The target is a Zn-ribbon domain-containing OB-fold protein from Natrialbaceae.

Target sequence: MSDDSPTTAHDDFLEALAEGEGYFLECPSGHASLPPRYACPECGATDLVERPLPESGTITASTVIRVPAPAFADEAPYVLAIAEFEPVRLTGKLLGIDPDEEDVEPGTPVSVTTDRVGEEHVIAFELR

Starting binder sequence: DPEEFYEFFQSSETRERMKQNLDVVLKLAKEFGVEFKPNLSKEEIVEIFLFAMYLKLLKKRKKQ

This is the structural model for those sequences.
């Protein structure tokens, strides 16, 4: 039995990513965006349709998040990345990498998935 | 609310304002343990900062 609360467009998007059914929104003029959106940010059109995300994307930027103080003591360092899944960009955690031992180069191919923070999904990437 | 935060900060107006105030963004990021690589653009810095804050809000909500 699912949660009886209404889900948001953001929750629907994350659930789709977790199931391998990630998508982006496209307006009638071909402008792409990410949910949640009711109108195209470029032209204002409201009849947006879902399009599947590409299976592969590429890293454009990354950085390491380090825990600087005891207040976050049980957080290990992790990597956040921006990846292009043309025609959109996603930001998420880069999984399966040791931040202290590996350097992630722009252009590195990745797949999109999710990770968990508590009981919530967040956007994540896996190296291909 | 983390979802409202994420949606609010996806606006182009908010992002432009943050890029215009990058010194504040960098100061806050340092306080939260975000260390940016030197080759990141202003846009990339803002994007990563916003996502990092979103993750922290999610952790606090589930712990509270």

None of these binders was made or tested; all structures and binding effects are predictions.

Q: Binder Glu35, in a loop, forms a salt bridge with target Arg66 and a backbone hydrogen bond to Thr63. What does mutating glutamate 35 to arginine do?

A: Predicted binding hardly changes, so the starting design remains the incumbent, the best so far. The backbone bond survives and the salt bridge goes, suggesting that this charge pair matters little.

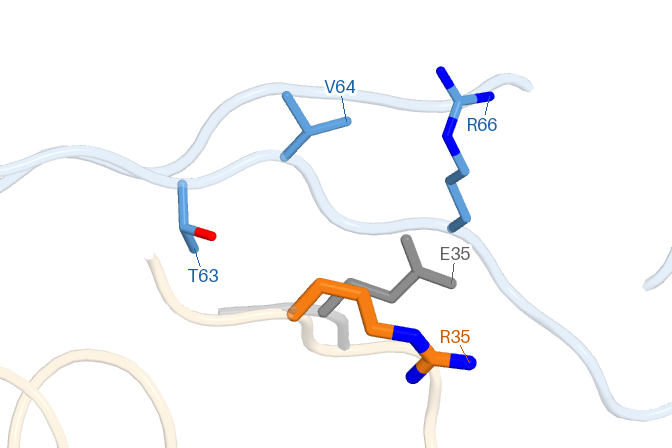
Glutamate 35 to arginine, with the old side chain gray, the new one orange, and target Thr63, Val64 and Arg66 blue. Each close-up shows one of several predicted models, with close polar atoms joined by dashes; the text follows the consensus of the predictions, so the two can differ.

Q: In binder helix 4, Tyr54 hydrogen-bonds to target His10, and Leu55 rests against target Tyr78, Lys93 and Val122. How do tyrosine 54 to asparagine and leucine 55 to lysine fare?

A: They are predicted to impair binding severely and are dropped. The binder cannot be placed reliably, so its contacts are unknown. A charge in a largely nonpolar site is one plausible cause.

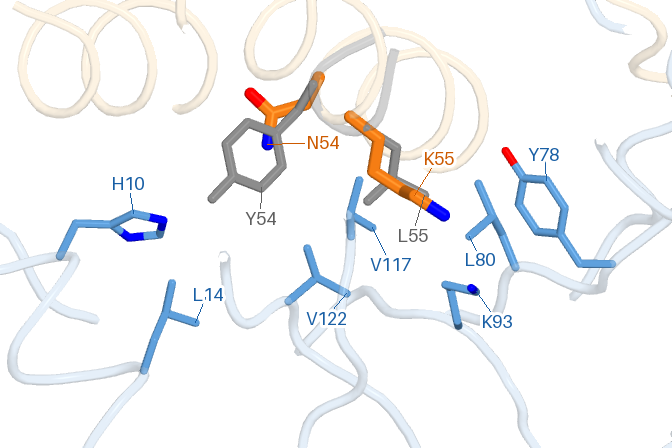
Tyrosine 54 to asparagine and leucine 55 to lysine, overlaid on the incumbent's pose near target His10, Tyr78 and Val122.

Q: Binder Glu35 pairs with target Arg66, while binder Glu44 lies against target Ala61 and Ile82. What follows from glutamate 35 to serine with glutamate 44 to aspartate?

A: The prediction is about level, and the incumbent stays. Ser35 hydrogen-bonds to the target's Val64 backbone and Asp44 pairs with target Arg89, perhaps only making up for what is lost.

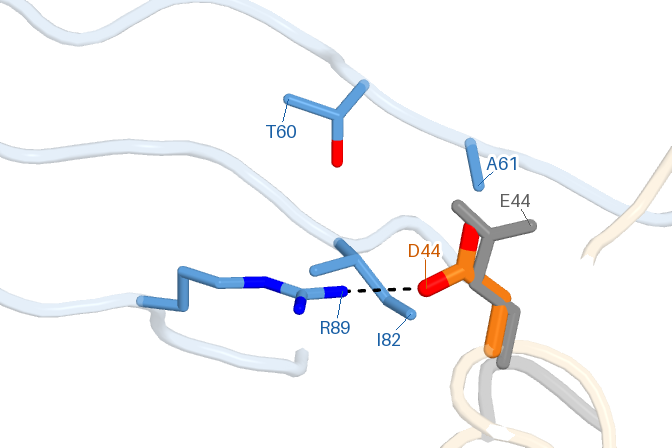
Glutamate 44 to aspartate beside target Ala61, Ile82 and Arg89.

Q: Glu7, in binder helix 1, touches target Pro36, and binder Glu44 meets target Ala61 and Ile82. What about glutamate 7 to leucine with glutamate 44 to glutamine?

A: The pair comes out ahead in the prediction and is kept. Leu7 nestles among target Pro6, Thr7, His10 and Pro35, with a backbone hydrogen bond to Arg37. Gln44 keeps the same neighbours, and binder Glu47 gains a salt bridge to target Arg89. Leucine probably suits the proline rings better than a charge does, though neither mutation is tested alone.

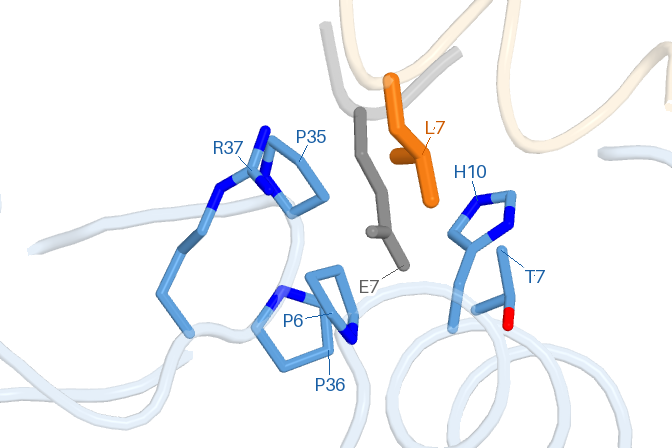
Glutamate 7 to leucine among target Pro6, Thr7, His10 and Pro35.

Q: Binder Leu7 and Gln44 sit as just described, binder Tyr6 grazes target Thr91, and binder Val34 touches target Ile65. What comes of tyrosine 6 to glutamine, leucine 7 to threonine, valine 34 to leucine and glutamine 44 to methionine?

A: This variant is inferior by the score and is set aside. Leu34 and Met44 keep their partners and Gln6 brushes target His10, but Thr7 holds no lasting contact. Losing the leucine's packing is the likeliest cost.

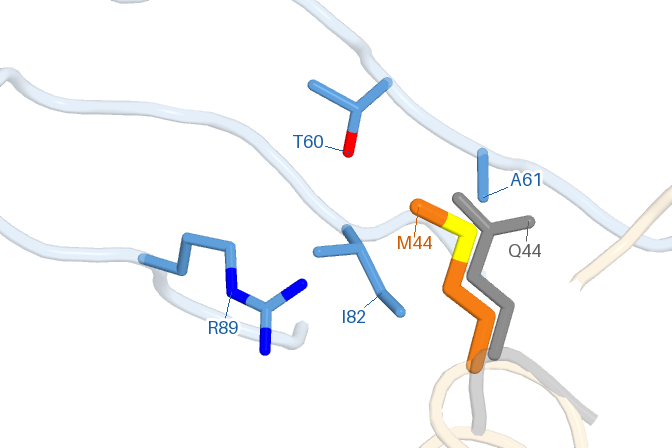
Glutamine 44 to methionine near target Ala61, Ile82 and Arg89.

Q: Phe32, in binder helix 3, skims target Ile65, Arg66 and Pro68. Does phenylalanine 32 to leucine matter?

A: It is predicted to improve binding and joins the incumbent. Leu32 also only skims that stretch, now including Val67. Elsewhere, binder Tyr54 gains contact with target Val122 while other contacts lapse, leaving no clear explanation.

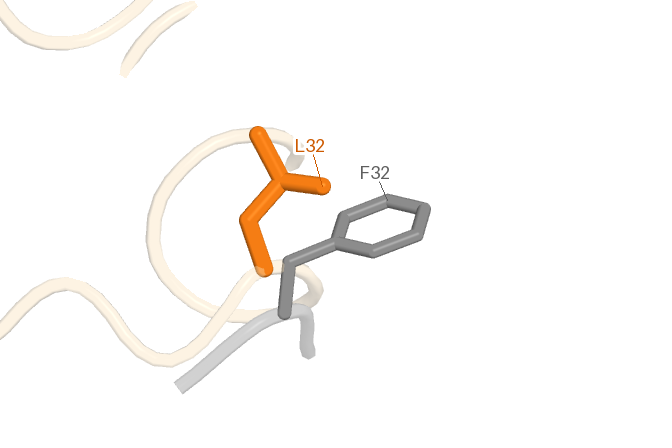
Phenylalanine 32 to leucine, with no target residue near enough to draw.

Q: Binder Ala52 lightly touches target Tyr78 and Leu80, and binder Leu55 meets target Tyr78, Lys93 and Val122. How does alanine 52 to isoleucine with leucine 55 to lysine compare?

A: It falls far behind in the prediction and is discarded. Ile52 presses against target Leu80. Lys55 keeps target Tyr78 and pairs with Glu75, but leaves Lys93 and Val122. Both trials with this lysine fare badly, suggesting that a salt bridge cannot replace nonpolar packing here, although each includes another mutation.

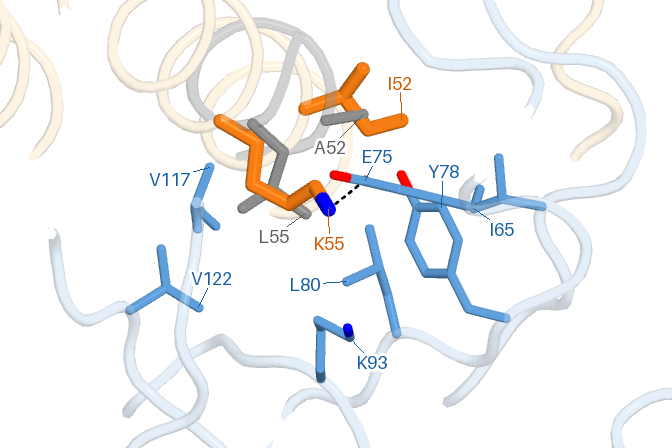
Alanine 52 to isoleucine and leucine 55 to lysine near target Glu75, Tyr78, Leu80 and Val122.

Q: With binder Leu55 still against target Tyr78, Lys93 and Val122, what does leucine 55 to tyrosine do alone?

A: Predicted binding is essentially unchanged, so leucine stays. Tyr55 keeps all three target partners, adds Val117 and hydrogen-bonds to Lys93, while binder Tyr54 loses target Val122. The site seems to accept an uncharged ring without rewarding it.

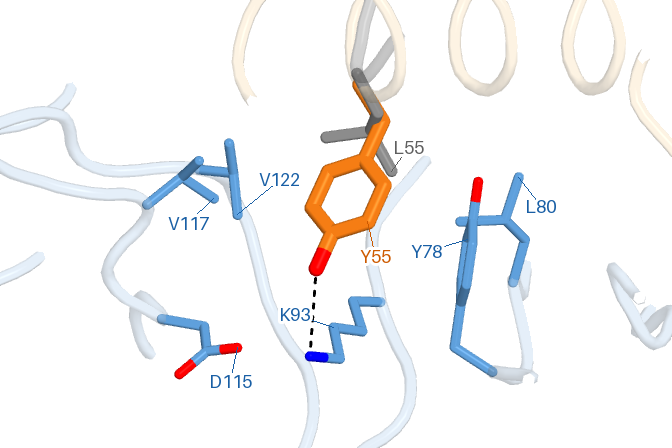
Leucine 55 to tyrosine among target Tyr78, Lys93, Val117 and Val122.

Q: Binder Gln44 contacts target Ala61 and Ile82, and binder Arg61 forms a salt bridge with target Glu120. What is the effect of glutamine 44 to asparagine with arginine 61 to tryptophan?

A: Binding is predicted to be impaired, and neither is kept. Asn44 retains its packing and hydrogen-bonds to target Arg89, but Trp61 finds no stable partner. Binder Leu7 also slips off target His10, so the lost salt bridge need not be the cause.

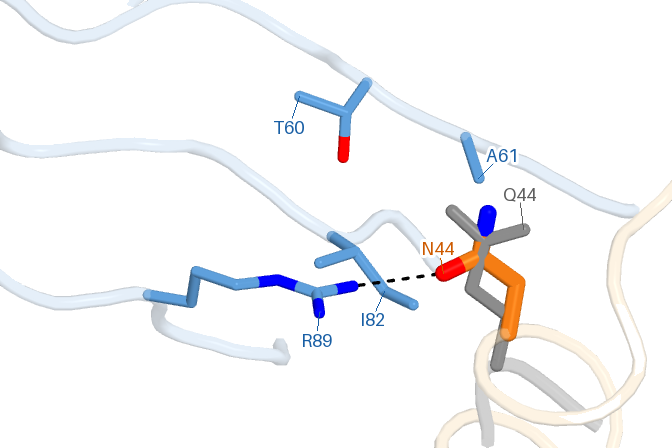
Glutamine 44 to asparagine beside target Ala61, Ile82 and Arg89.

Q: Binder Gln10 lies against target Pro35, while binder Lys62, late in helix 4, now has no persistent contact. What happens with glutamine 10 to methionine and lysine 62 to alanine?

A: The variant is superior by the score and becomes the incumbent. Met10 has no steady partner, and Ala62 merely brushes target Gly118. The benefit may be indirect, as binder Tyr6 settles against target His10 and Pro35, and binder Pro2 against target Glu120.

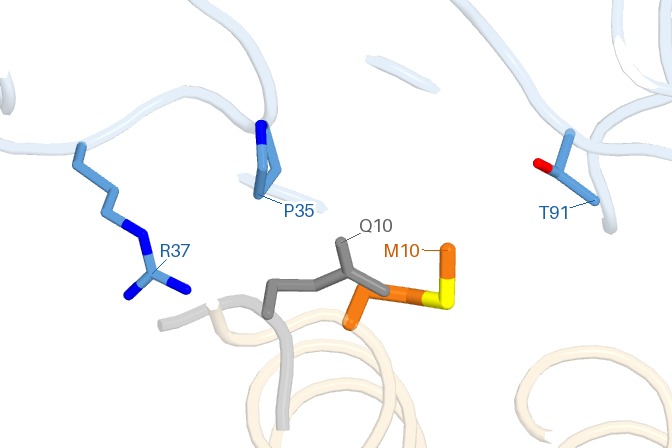
Glutamine 10 to methionine near target Pro35, Arg37 and Thr91.

Q: Binder Tyr6 contacts target His10 and Pro35, Ser11 grazes target Arg37, Glu47 pairs with target Arg89, and Phe51 covers target Leu80, Thr91 and Gly92. What of tyrosine 6 to serine, serine 11 to threonine, glutamate 47 to aspartate and phenylalanine 51 to glutamate?

A: They roughly tie with the incumbent in the prediction and are not adopted. Asp47 and Glu51 keep the old partners, while Ser6 and Thr11 make little or no contact. Binder Phe8 moves against target His10, Phe13 and Pro35, possibly offsetting losses.

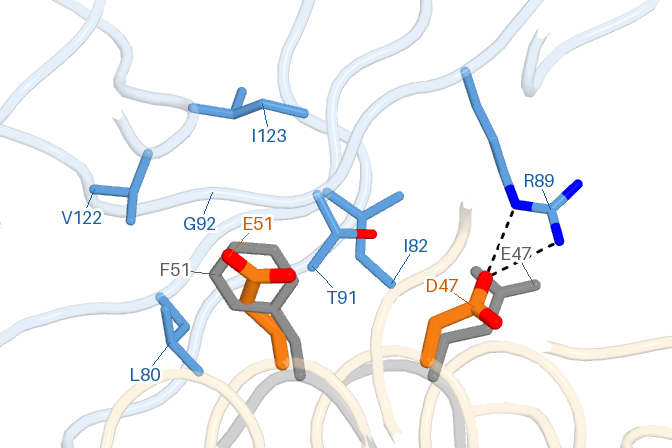
Glutamate 47 to aspartate and phenylalanine 51 to glutamate by target Leu80, Arg89 and Thr91.

Q: Binder Val34 touches target Ile65, Phe36 makes a backbone hydrogen bond to target Thr63, Ala52 grazes target Leu80, and Leu55 meets target Tyr78, Lys93 and Val122. How do valine 34 to isoleucine, phenylalanine 36 to methionine, alanine 52 to glycine and leucine 55 to phenylalanine fare?

A: By the score they are far inferior, and the incumbent stands. Ile34 and Phe55 keep their partners, the latter adding target Val117, but Met36 loses the backbone bond. Since tyrosine is tolerated at 55, a disturbed loop or a helix loosened by glycine seems likelier than crowding by the ring.

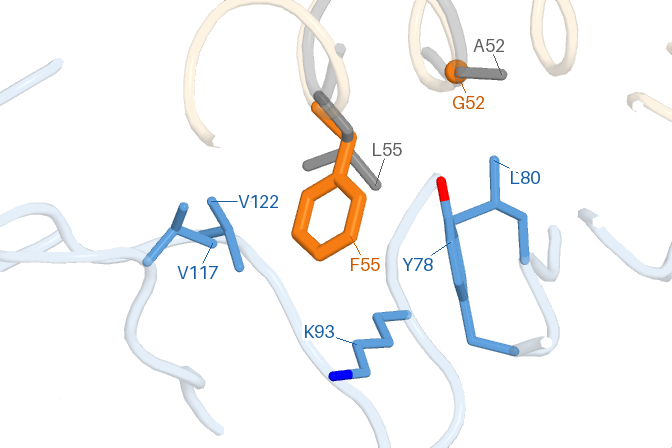
Alanine 52 to glycine and leucine 55 to phenylalanine near target Tyr78, Leu80 and Val122.

Q: Binder Ser11 just reaches target Arg37, and Lys60, in binder helix 4, has no regular partner. What do serine 11 to threonine and lysine 60 to leucine do?

A: They are predicted to improve binding, and both carry forward. Thr11 stays marginal, whereas Leu60 lies against target Phe72, a nonpolar pairing that may explain the gain. Binder Glu3 and Leu7 also gain contacts with target His10.

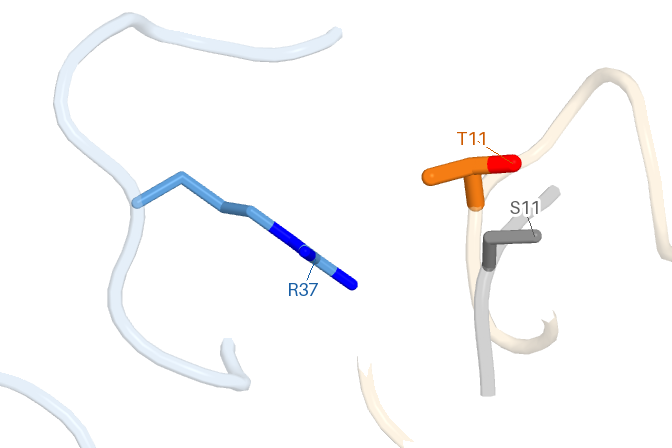
Serine 11 to threonine beside target Arg37.

Q: Binder Ser12 lacks a steady contact, Glu31 skims target Pro68, Leu40 touches target Ala61, and Arg61 pairs with target Glu120. What results from serine 12 to lysine, glutamate 31 to proline, leucine 40 to methionine and arginine 61 to glutamate?

A: The set comes out ahead in the prediction and is adopted. Lys12 forms a salt bridge with target Glu42, Pro31 still skims target Pro68, and Met40 rests on target Thr63. Glu61 has no lasting partner, so the old salt bridge appears dispensable. No single mutation can take the credit.

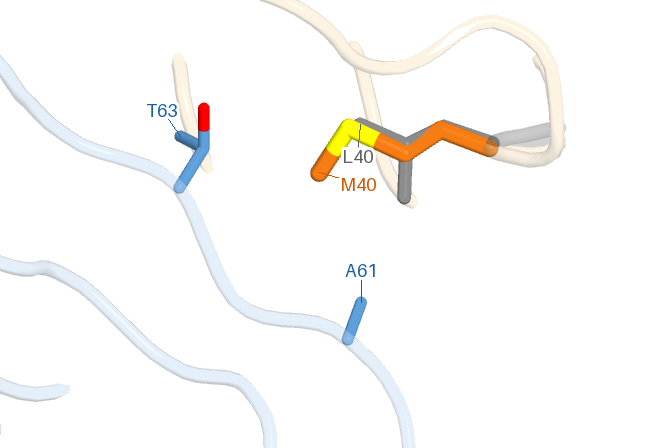
Leucine 40 to methionine near target Ala61 and Thr63.

Q: Binder Leu7 sits among target Pro6, Thr7, His10 and Pro35, and binder Leu32 brushes target Ile65 through Pro68. How does leucine 7 to asparagine with leucine 32 to tyrosine compare?

A: Predicted binding is greatly impaired, and both leucines stay. Asn7 keeps the backbone bond to target Arg37 but none of the packing, echoing the loss with threonine. Tyr32 remains peripheral, yet may contribute, since leucine outscores another aromatic residue there.

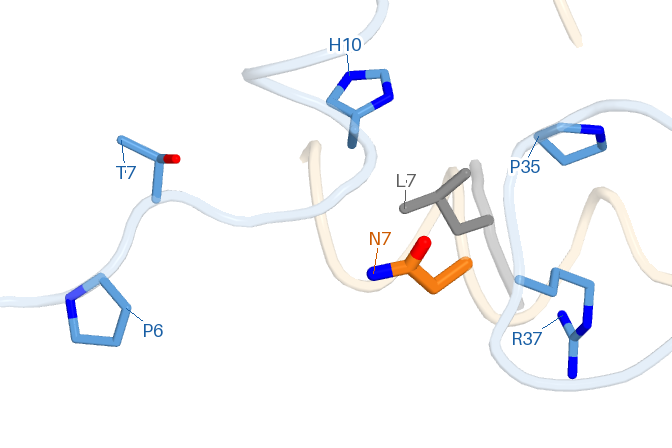
Leucine 7 to asparagine among target Pro6, His10, Pro35 and Arg37.

Q: Binder Phe51 covers target Leu80, Thr91 and Gly92, and binder Ala62 grazes target Gly118. What about phenylalanine 51 to tyrosine with alanine 62 to arginine?

A: This pair comes out behind in the prediction and is dropped. Tyr51 adds a hydrogen bond to the target's Ile123 backbone, and Arg62 leans on target Gly118. The cost may lie in shifted helix 1 contacts, as binder Leu7 loses target Pro6.

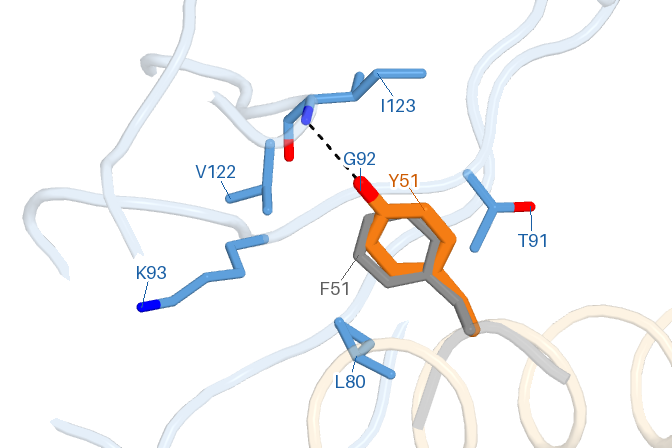
Phenylalanine 51 to tyrosine by target Leu80, Thr91, Gly92 and Ile123.

Q: Binder Phe51 covers that same patch, and binder Leu55 meets target Tyr78, Lys93 and Val122. What follows from phenylalanine 51 to glutamate with leucine 55 to isoleucine?

A: The result is inferior by the score and is not kept. Glu51 retains the same neighbours, but Ile55 loses target Val122. Because glutamate 51 also appears in a level trial, isoleucine's different branching is a reasonable suspect, though it is not isolated.

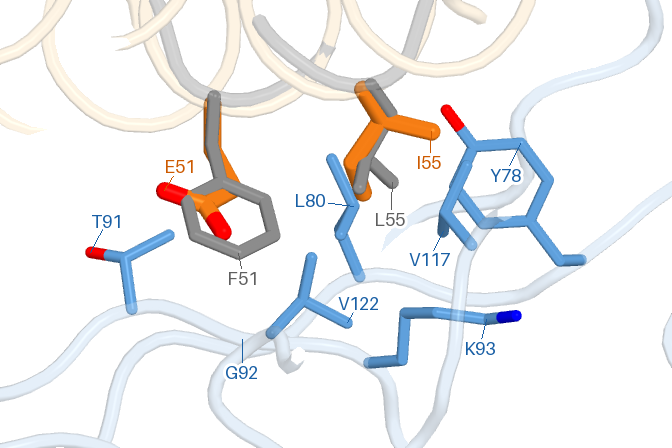
Phenylalanine 51 to glutamate and leucine 55 to isoleucine near target Tyr78, Leu80, Thr91 and Val122.

The best design is the incumbent from the trial that introduces Lys12, Pro31, Met40 and Glu61. It also carries Leu7, Met10, Thr11, Leu32, Gln44, Leu60 and Ala62, and is predicted to bind far better than the start, with a confidently modelled interface.

Final binder sequence: DPEEFYLFFMTKETRERMKQNLDVVLKLAKPLGVEFKPNMSKEQIVEIFLFAMYLKLLKLEAKQ

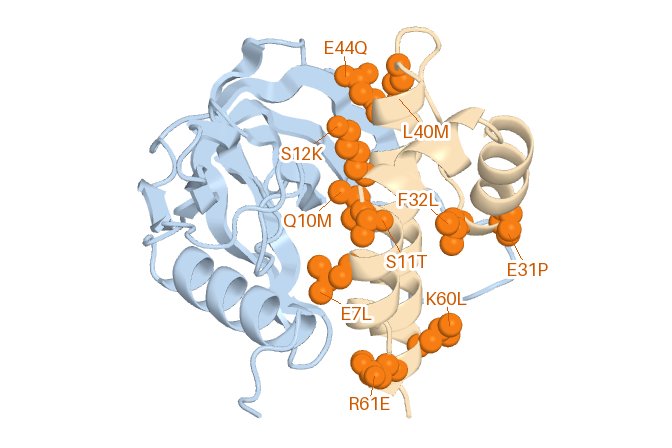
The final complex, with the target pale blue, the binder pale orange and the side chains that differ from the start as orange spheres.

Against this target, the predictions favor leucine at binder position 7, among target Pro6, Thr7, His10 and Pro35, and a large uncharged side chain at 55, leucine or tyrosine, reaching target Tyr78, Lys93 and Val122. Binder Gln44, Ile48 and Phe51 cover the target's strands, though the need for a ring at 51 is unsettled. The binder loop at 33 to 35 attaches largely through backbone hydrogen bonds, leaving the side chain at 35 free to vary, and leucine is preferred to phenylalanine at nearby 32. Salt bridges join binder Lys12 to target Glu42, binder Glu43 and Glu47 to target Arg89, and binder Lys56 to target Glu75. The predictions disfavor small polar residues at 7, lysine at 55 and, less certainly, isoleucine at 55. They give no support for trading nonpolar packing at those two positions for an extra polar bond.